Q: What surface does this 86-residue minibinder cover on its target, an Mth938-like domain-containing protein from Xanthomonadaceae?

Target: MQLTEHRNERQFFLRNADAQSVTVIDRTLRRSLVVSATRIVEDFPAQRPDQIDPAAIESILALEPEVVLLGTGVRAVFPPQSVLAQFLKCGIGLETMDNAAAARTFNVLIGEGRQAVAVFLLSS

Starting binder: GEAERRIARIYARVAAAAAADPGRPPFPGFIAFMMLWDAYVRGRPEEVLVEEDGRERPLSREEALEILRLFAEVFEEELEERERRQ

In silico complex, binder last:
Amino acid sequence: MQLTEHRNERQFFLRNADAQSVTVIDRTLRRSLVVSATRIVEDFPAQRPDQIDPAAIESILALEPEVVLLGTGVRAVFPPQSVLAQFLKCGIGLETMDNAAAARTFNVLIGEGRQAVAVFLLSS
Amino acid sequence: GEAERRIARIYARVAAAAAADPGRPPFPGFIAFMMLWDAYVRGRPEEVLVEEDGRERPLSREEALEILRLFAEVFEEELEERERRQ
Repeated sequence: MQLTEHRNERQFFLRNADAQSVTVIDRTLRRSLVVSATRIVEDFPAQRPDQIDPAAIESILALEPEVVLLGTGVRAVFPPQSVLAQFLKCGIGLETMDNAAAARTFNVLIGEGRQAVAVFLLSS
Repeated sequence: GEAERRIARIYARVAAAAAADPGRPPFPGFIAFMMLWDAYVRGRPEEVLVEEDGRERPLSREEALEILRLFAEVFEEELEERERRQ
């Protein structure tokens, strides 16, 4: 799996997010992505929670998150127990919510100086 | 039953720990746990959805309890770890 990563010294701000796109500052991205305060991993390989495999989890954890916000599209949906267990056993907070909520929560946490990582599952 | 009483005790310890030190990082997945536990104790686990094999469906009571047990195990380990660090 090959992931596209972009680093920026200023913090990313999420202007909008829905089931099909996320707007980061002035870019609208339409494929699943992972974002931290300063990095974006484009072309994240999952569109649904059950497609998050161990390699995808490792790529998220490499961003050293305190908490992972999992945007599951138009509504909050739990991932399968096996996916949830992998995050929890690593001691990482995994919070599921719709994409709009994930973007707003991400902005709040980053603004507070927290090490939040948001995963946006997009269906396009 | 016994599993639910254990989960309730773990929840109470986690809530107390969080209240005692609100500036500390939260317990892993605590909000997701709270949502599921609230639905479960109200007898409405179906309010929580799971996605598997391309389908979104309500959780069964058994599935909800299994997930709640998983949270409880992780929380208990974190509580013990925090007690060791003070």

A: It covers the target's loop around Phe78, a helix bearing Leu84 and Leu88, a strand containing Glu95, and a charged patch at Arg48 and Asp50. All structures and binding effects here are computed, not measured, and may be mistaken.

Q: Does mutating the binder with Ala32Met+Leu36Phe+Leu49Ala+Glu51Trp make it stickier?

A: No, it is predicted to be far less sticky. Originally, binder Ala32 and Leu36 rest against target Phe78, while strand residues 49 and 51 form backbone hydrogen bonds with it. The variant has no reliable modelled placement. Three larger side chains may crowd this region, but no single mutation can be blamed.

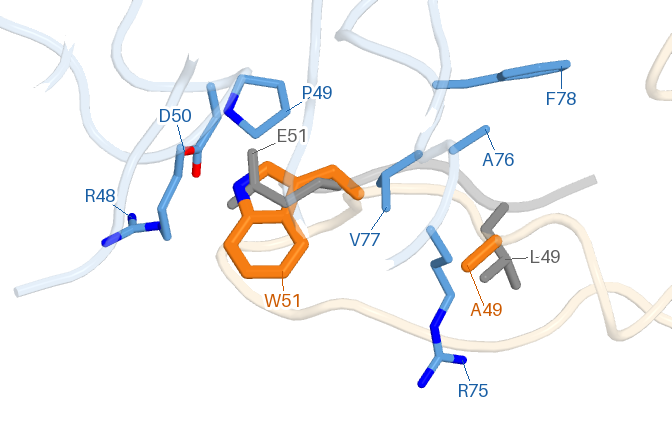
Glu51Trp and Leu49Ala near target Arg48, Asp50, Val77 and Phe78, with old side chains gray, new ones orange and target residues blue. Each close-up shows one of several predicted models, with close polar atoms joined by dashes; the discussion ignores those that don't recur across predictions.

Q: How does Leu70Asp affect recognition of the target?

A: Predicted recognition suffers. Leu70, on the binder's third helix, lies against target Leu84, Ala85 and Leu88. Aspartate trades that packing for a hydrogen bond to target Gln81, probably poor compensation for leaving a greasy patch uncovered.

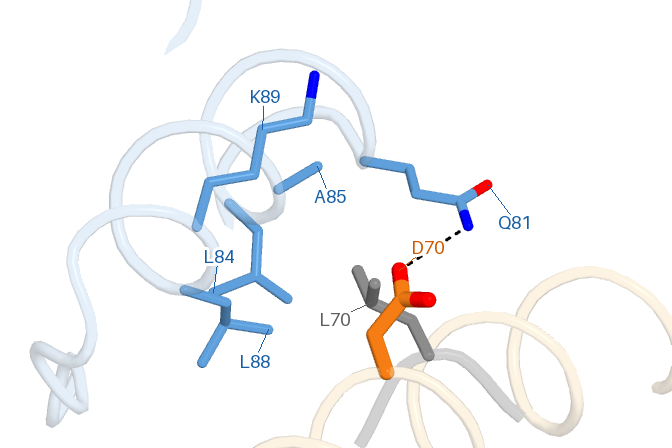
Leu70Asp beside target Gln81, Leu84, Ala85 and Leu88.

Q: What should Glu51Ala do to complex formation?

A: Complex formation is predicted to be favoured. Binder Glu51 forms a salt bridge with target Arg48 but also sits near the negative Asp50. Alanine gives up the bridge and keeps the backbone pairing with Phe78. Binder Gly54 gains a backbone hydrogen bond to Asp50, and Met35 reaches Phe78. Relief from charge repulsion plausibly outweighs the lost bridge. This becomes the working design.

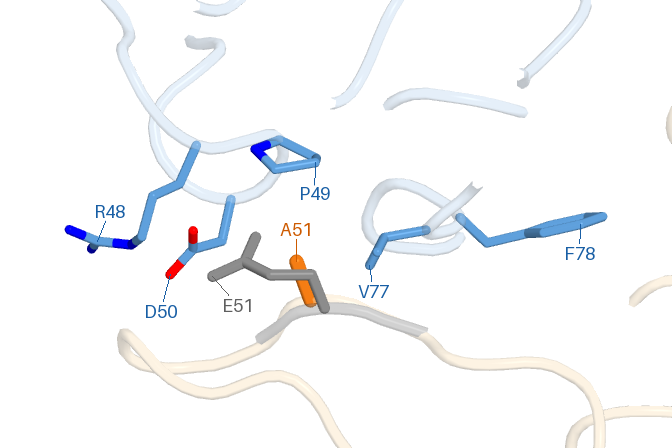
Glu51Ala beside target Arg48, Pro49, Asp50 and Phe78.

Q: Can Pro28Gly+Ala51Arg+Glu52Trp+Phe71Gln out-bind the working design?

A: No, it is predicted to fall far short, with no dependable bound arrangement. Beforehand, binder Pro28 touches target Gly91, Ala51 sits against Pro49 and Asp50, Glu52 grazes Asp50, and Phe71 covers Leu84 and Leu88. Arginine near target Arg48 or polar glutamine on the leucines could each be costly.

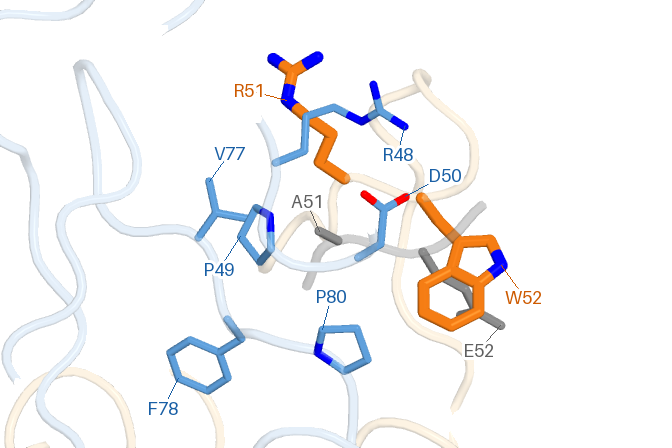
Ala51Arg and Glu52Trp near target Arg48, Pro49 and Asp50.

Q: True or false: Val48Tyr changes binding very little.

A: False; predicted binding deteriorates sharply. This binder loop position touches target Phe78 with either side chain. With tyrosine, binder Leu59 and Ile67 gain contacts, but Ala32 and Met35 lose Phe78, and Glu56 loses its salt bridge to target Arg75. The bulky ring seems to disturb the surrounding fit.

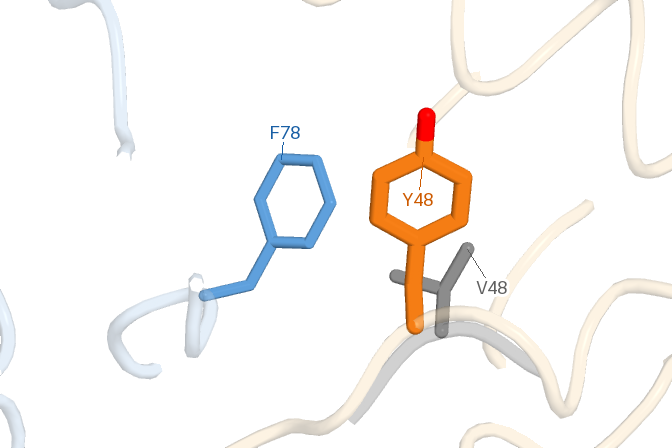
Val48Tyr beside target Phe78.

Q: Does Pro25Arg+Val48Asp+Ile67Leu hurt or help?

A: It hurts badly in the prediction. Binder position 25 stays peripheral, and Leu67 adds target Phe78 to its Gln81 contact. Asp48 puts a charge against the Phe78 ring, while binder Met35 loses that ring and Phe71 loses target Leu88. Burying aspartate is a plausible cause, though this step does not isolate it.

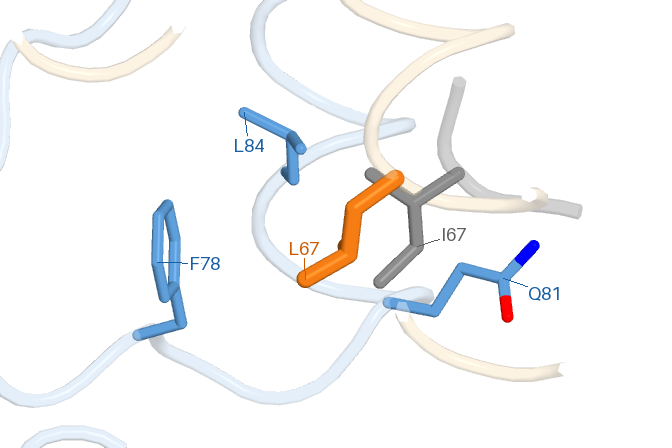
Ile67Leu near target Phe78, Gln81 and Leu84.

Q: Is the binder stickier with Pro25Arg+Phe30Met+Glu56Gly+Val74Leu?

A: No, it is expected to be much less sticky. Binder Arg25 remains marginal, Met30 keeps the backbone hydrogen bond to target Glu95, and Leu74 reaches Gly91 as well as Leu88. Gly56, however, gives up the salt bridge to target Arg75 and most contact with Val77. Glycine may also loosen the binder's second strand.

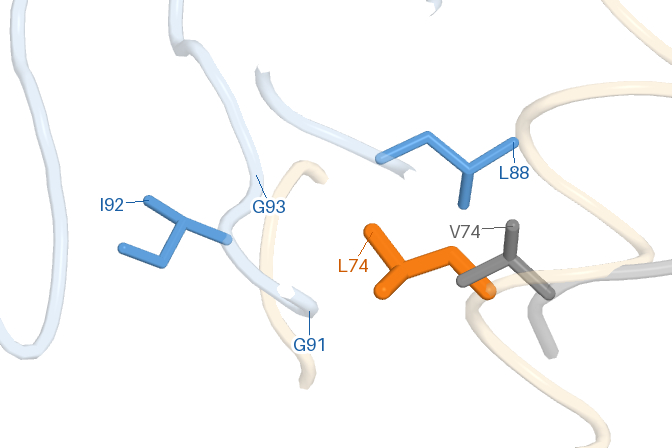
Val74Leu near target Leu88 and Gly91.

Q: Could you explain the effect of Gly29Ser+Arg55Glu+Phe71Ile on recognition?

A: Predicted recognition improves. In the binder's loop, Ser29 keeps the backbone bond to target Glu95 and adds a hydrogen bond to the backbone of Leu94. Position 55 only skims target Asp50 either way. Ile71 retains target Leu84 but not Leu88, while binder Leu70 gains Leu84. Serine's extra bond may contribute, but the credit is shared, and all three mutations enter the working design.

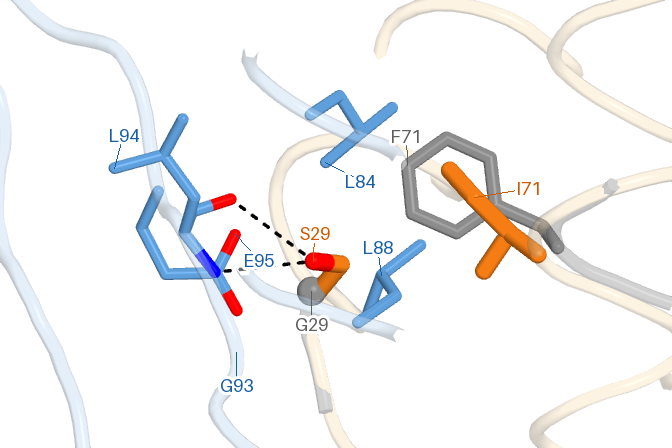
Gly29Ser and Phe71Ile near target Leu84, Leu88, Leu94 and Glu95.

Q: What is the outlook for complex formation with Pro25Asp+Ile31Asn+Ala51Lys+Leu70Met?

A: It is predicted to be strongly disfavoured. Binder Asn31 and Met70 preserve their predecessors' contacts. But Asp25 brings negative charge near target Glu66, and Lys51 brings positive charge near target Arg48. Proline and alanine carry no charge, so these two new repulsions may explain the loss.

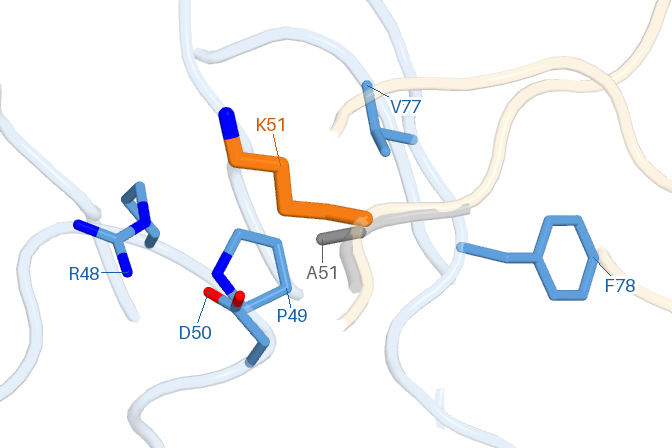
Ala51Lys beside target Arg48, Pro49 and Asp50.

Q: Can Ala32Gln+Glu52Ala+Ile67Gln beat the working design?

A: No, the prediction is roughly a tie. Binder Gln32 keeps alanine's contacts and adds hydrogen bonds to target Thr96. Gln67 bonds to the backbone of target Pro79 and touches Leu84, while position 52 stays peripheral. The new bonds may merely repay the cost of taking polar groups out of water. The working design is unchanged.

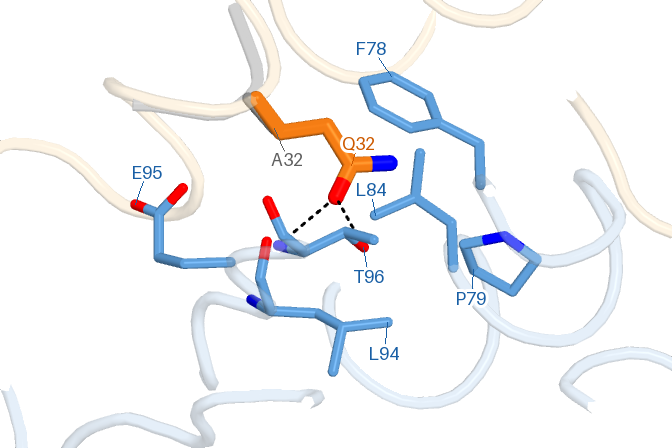
Ala32Gln near target Phe78, Glu95 and Thr96.

Q: True or false: Phe30His+Leu49Ile+Glu55Arg makes little difference to binding.

A: True, as predicted. Binder His30 keeps the bond to target Glu95, and Ile49 still lies against Arg75 and Val77 while pairing with Phe78. Both hydrogen bonds use the binder's backbone, which may explain the tolerance. Position 55 again scarcely meets the target. None of these is kept.

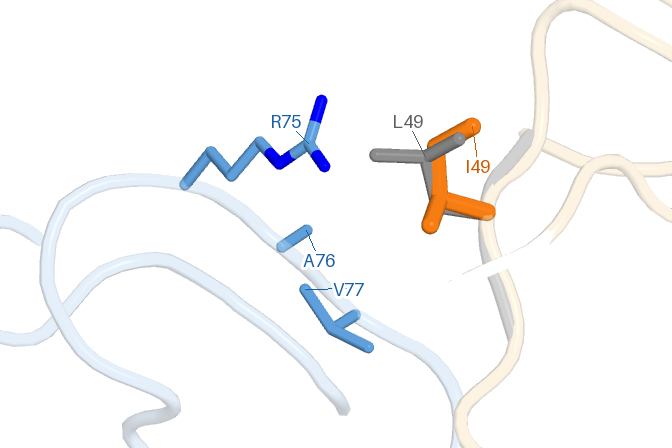
Leu49Ile beside target Arg75, Ala76 and Val77.

Q: Does Pro25Asn+Pro28Tyr+Asp53Asn+Ile67Leu help or hurt?

A: It is predicted to hurt greatly. Binder Tyr28 leans on target Glu66 and Gly93, where proline makes only light contact. Asn25 remains marginal, Asn53 keeps its backbone bond to target Asp50, and Leu67 still meets Gln81. These contacts do not explain the drop; removing two prolines might leave the loop too flexible.

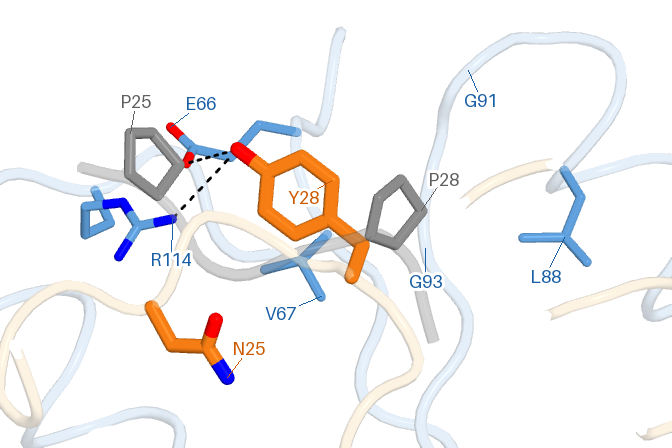
Pro28Tyr and Pro25Asn near target Glu66, Gly93 and Arg114.

Q: Does Phe30Ile+Ile31Asp+Val50Ile+Glu66Gly make the binder stickier?

A: Yes, it is predicted to be stickier. Ile50, on the binder's first strand, extends valine's contact with target Phe78 to Pro79. Binder Ile67 gains Phe78, and Leu70 gains Gln81. Ile30 and Asp31 retain their backbone bonds to target Glu95, although Asp31 adds a like charge nearby. Binder position 66 stays marginal. Fuller packing may drive the gain, and the working design takes all four.

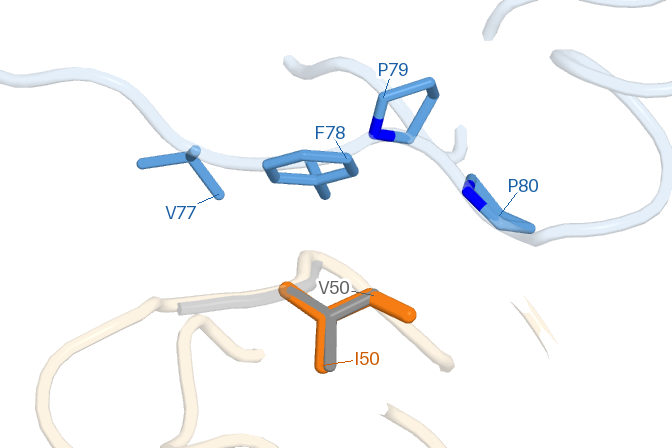
Val50Ile beside target Phe78 and Pro79.

Q: How is recognition affected by Ser29Gly+Ala51Glu+Leu70Arg+Val74Pro?

A: Predicted recognition suffers severely, and no trustworthy complex emerges. The mutations remove binder Ser29's bonding side chain, return glutamate to the position beside target Asp50, and replace two residues covering target Leu88. Arginine is a poor match for that greasy surface, and proline may break the binder's helix.

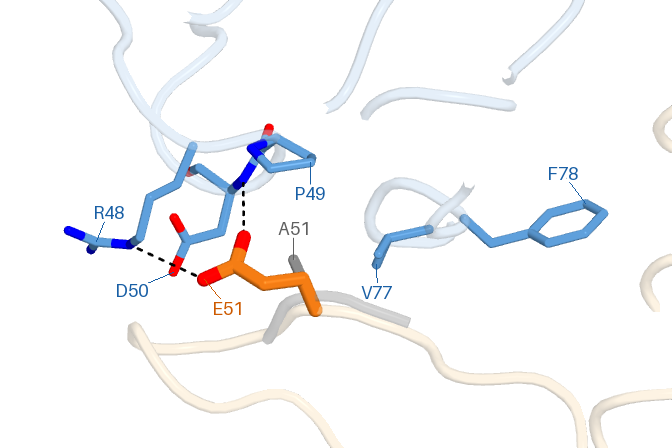
Ala51Glu near target Arg48, Pro49 and Asp50.

Q: Predict how Arg24Ser+Pro28Asp+Ser29Tyr affects complex formation.

A: It is expected to be heavily disfavoured. Binder position 24 has no lasting contact either way. Asp28 now meets target Val67 and Gly93, while Tyr29 swaps serine's hydrogen bond for packing on Leu88, Gly93 and Leu94. The added contact may not offset a lost bond and a charge beside valine.

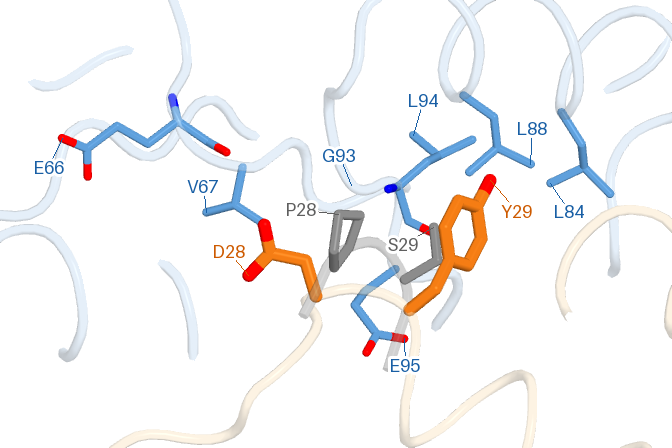
Ser29Tyr and Pro28Asp near target Val67, Leu88, Gly93 and Leu94.

Q: Can Pro25Ala+Glu52Pro+Glu56Phe out-bind the working design?

A: No, it falls well short in the prediction. Binder Ala25 stays peripheral. Phe56 keeps target Val77 but cannot form the salt bridge to Arg75. Pro52 itself hardly meets the target, yet binder Ile50 loses Pro79, and Ala51 and Asp53 lose contacts with Asp50, suggesting that proline distorts the strand.

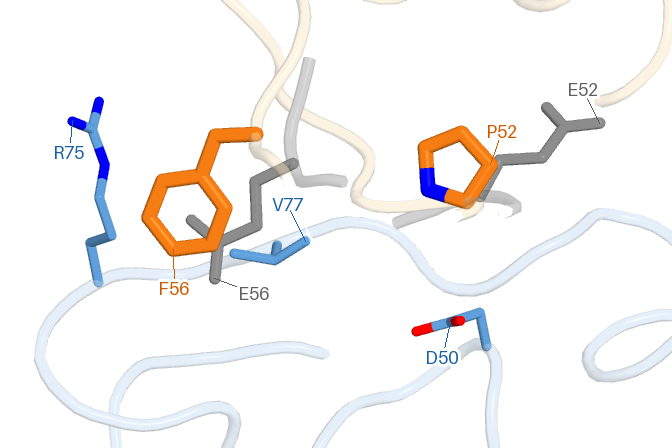
Glu56Phe and Glu52Pro near target Asp50, Arg75 and Val77.

Q: True or false: Ser29Gly+Val41Lys+Ile50Val barely changes binding.

A: False; modelled binding deteriorates. Binder Gly29 has a backbone bond to target Glu95 in place of serine's bond to Leu94, and Val50 loses Pro79. Position 41 makes no steady contact. This supports keeping Ser29 and Ile50 without separating their contributions, and Lys41 could also affect the fold.

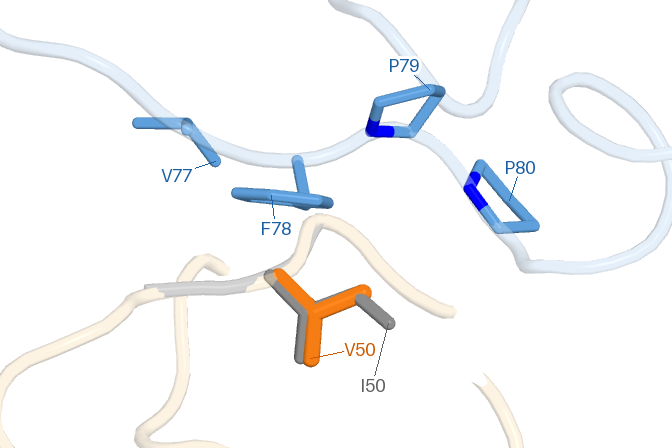
Ile50Val beside target Phe78 and Pro79.

Q: Would Arg24Glu+Ser29Val+Ala32Phe+Met35Phe hurt or help?

A: It is expected to hurt considerably. Binder Glu24 stays clear of the target, and Val29 touches target Leu88 and Leu94 but loses serine's side-chain bond. Phe32 adds target Leu84, and Phe35 loses Ala76. Both rings meet target Phe78, while binder Ile50 slips off it and Leu70 leaves Leu84, which suggests overcrowding.

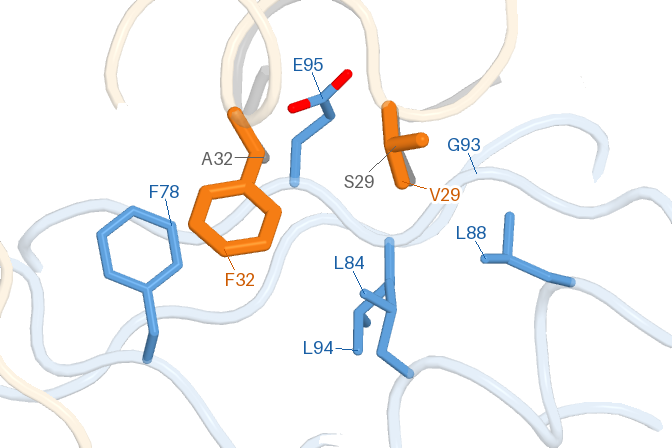
Ser29Val and Ala32Phe near target Phe78, Leu84, Leu88 and Leu94.

Q: Does Pro28Ala+Ser29Gly+Ile30Tyr+Ala51Glu give a stickier binder?

A: No, a far less sticky one is predicted. Binder Ala28 gains target Gly91 and Ile92, but Gly29 and Tyr30 lose the hydrogen bonds to Leu94 and Glu95. Glu51 recovers the Arg48 salt bridge along with the repulsion from Asp50. The binder's grip on the target strand appears to loosen.

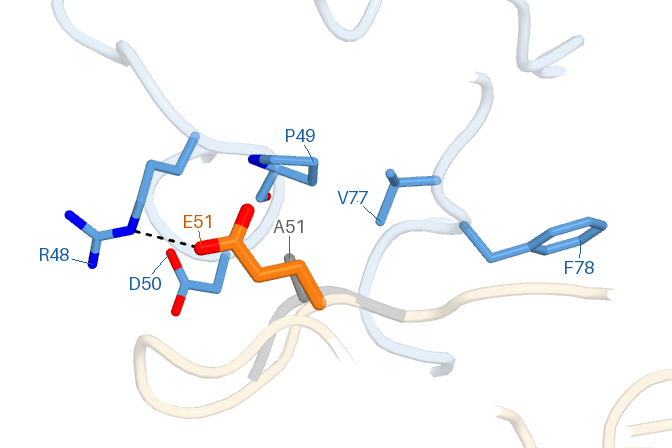
Ala51Glu beside target Arg48, Asp50 and Phe78.

Q: Which design comes out best overall?

A: The one combining Glu51Ala, Gly29Ser+Arg55Glu+Phe71Ile and Phe30Ile+Ile31Asp+Val50Ile+Glu66Gly. It is predicted to bind far better than the starting binder, with a confidently modelled interface.

Final binder: GEAERRIARIYARVAAAAAADPGRPPFPSIDAFMMLWDAYVRGRPEEVLIAEDGEERPLSREEALGILRLIAEVFEEELEERERRQ

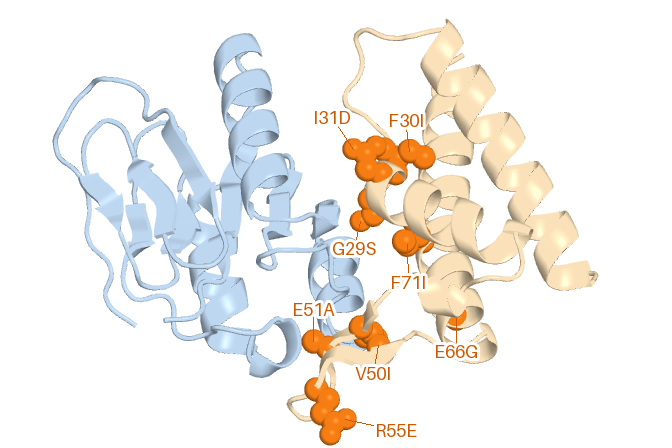
The final complex, with the target pale blue, the binder pale orange and side chains that differ from the start as orange spheres.

Q: What does this target want from a binder?

A: The predictions favour a close, mostly nonpolar fit around target Phe78, supplied by binder Ala32, Met35, Val48, Ile50 and Ile67, with backbone pairing from positions 49 and 51. Binder Leu70, Ile71 and Val74 provide hydrophobic cover for target Leu84 and Leu88. Position 51 does best small and neutral, between the target's opposing charges at Arg48 and Asp50.

Along the target strand, they favour binder Ser29 bonding to Leu94 and the backbone of positions 30 to 32 bonding to Glu95. Binder Glu56 supplies a salt bridge to target Arg75.

The clearest things to avoid are a large ring at binder position 48 and aspartate at 70. Combined mutations also caution against crowding target Phe78, charging binder position 51, replacing the loop prolines at 25 and 28, or adding proline within a strand or helix. Extra contacts alone do not ensure better predicted binding.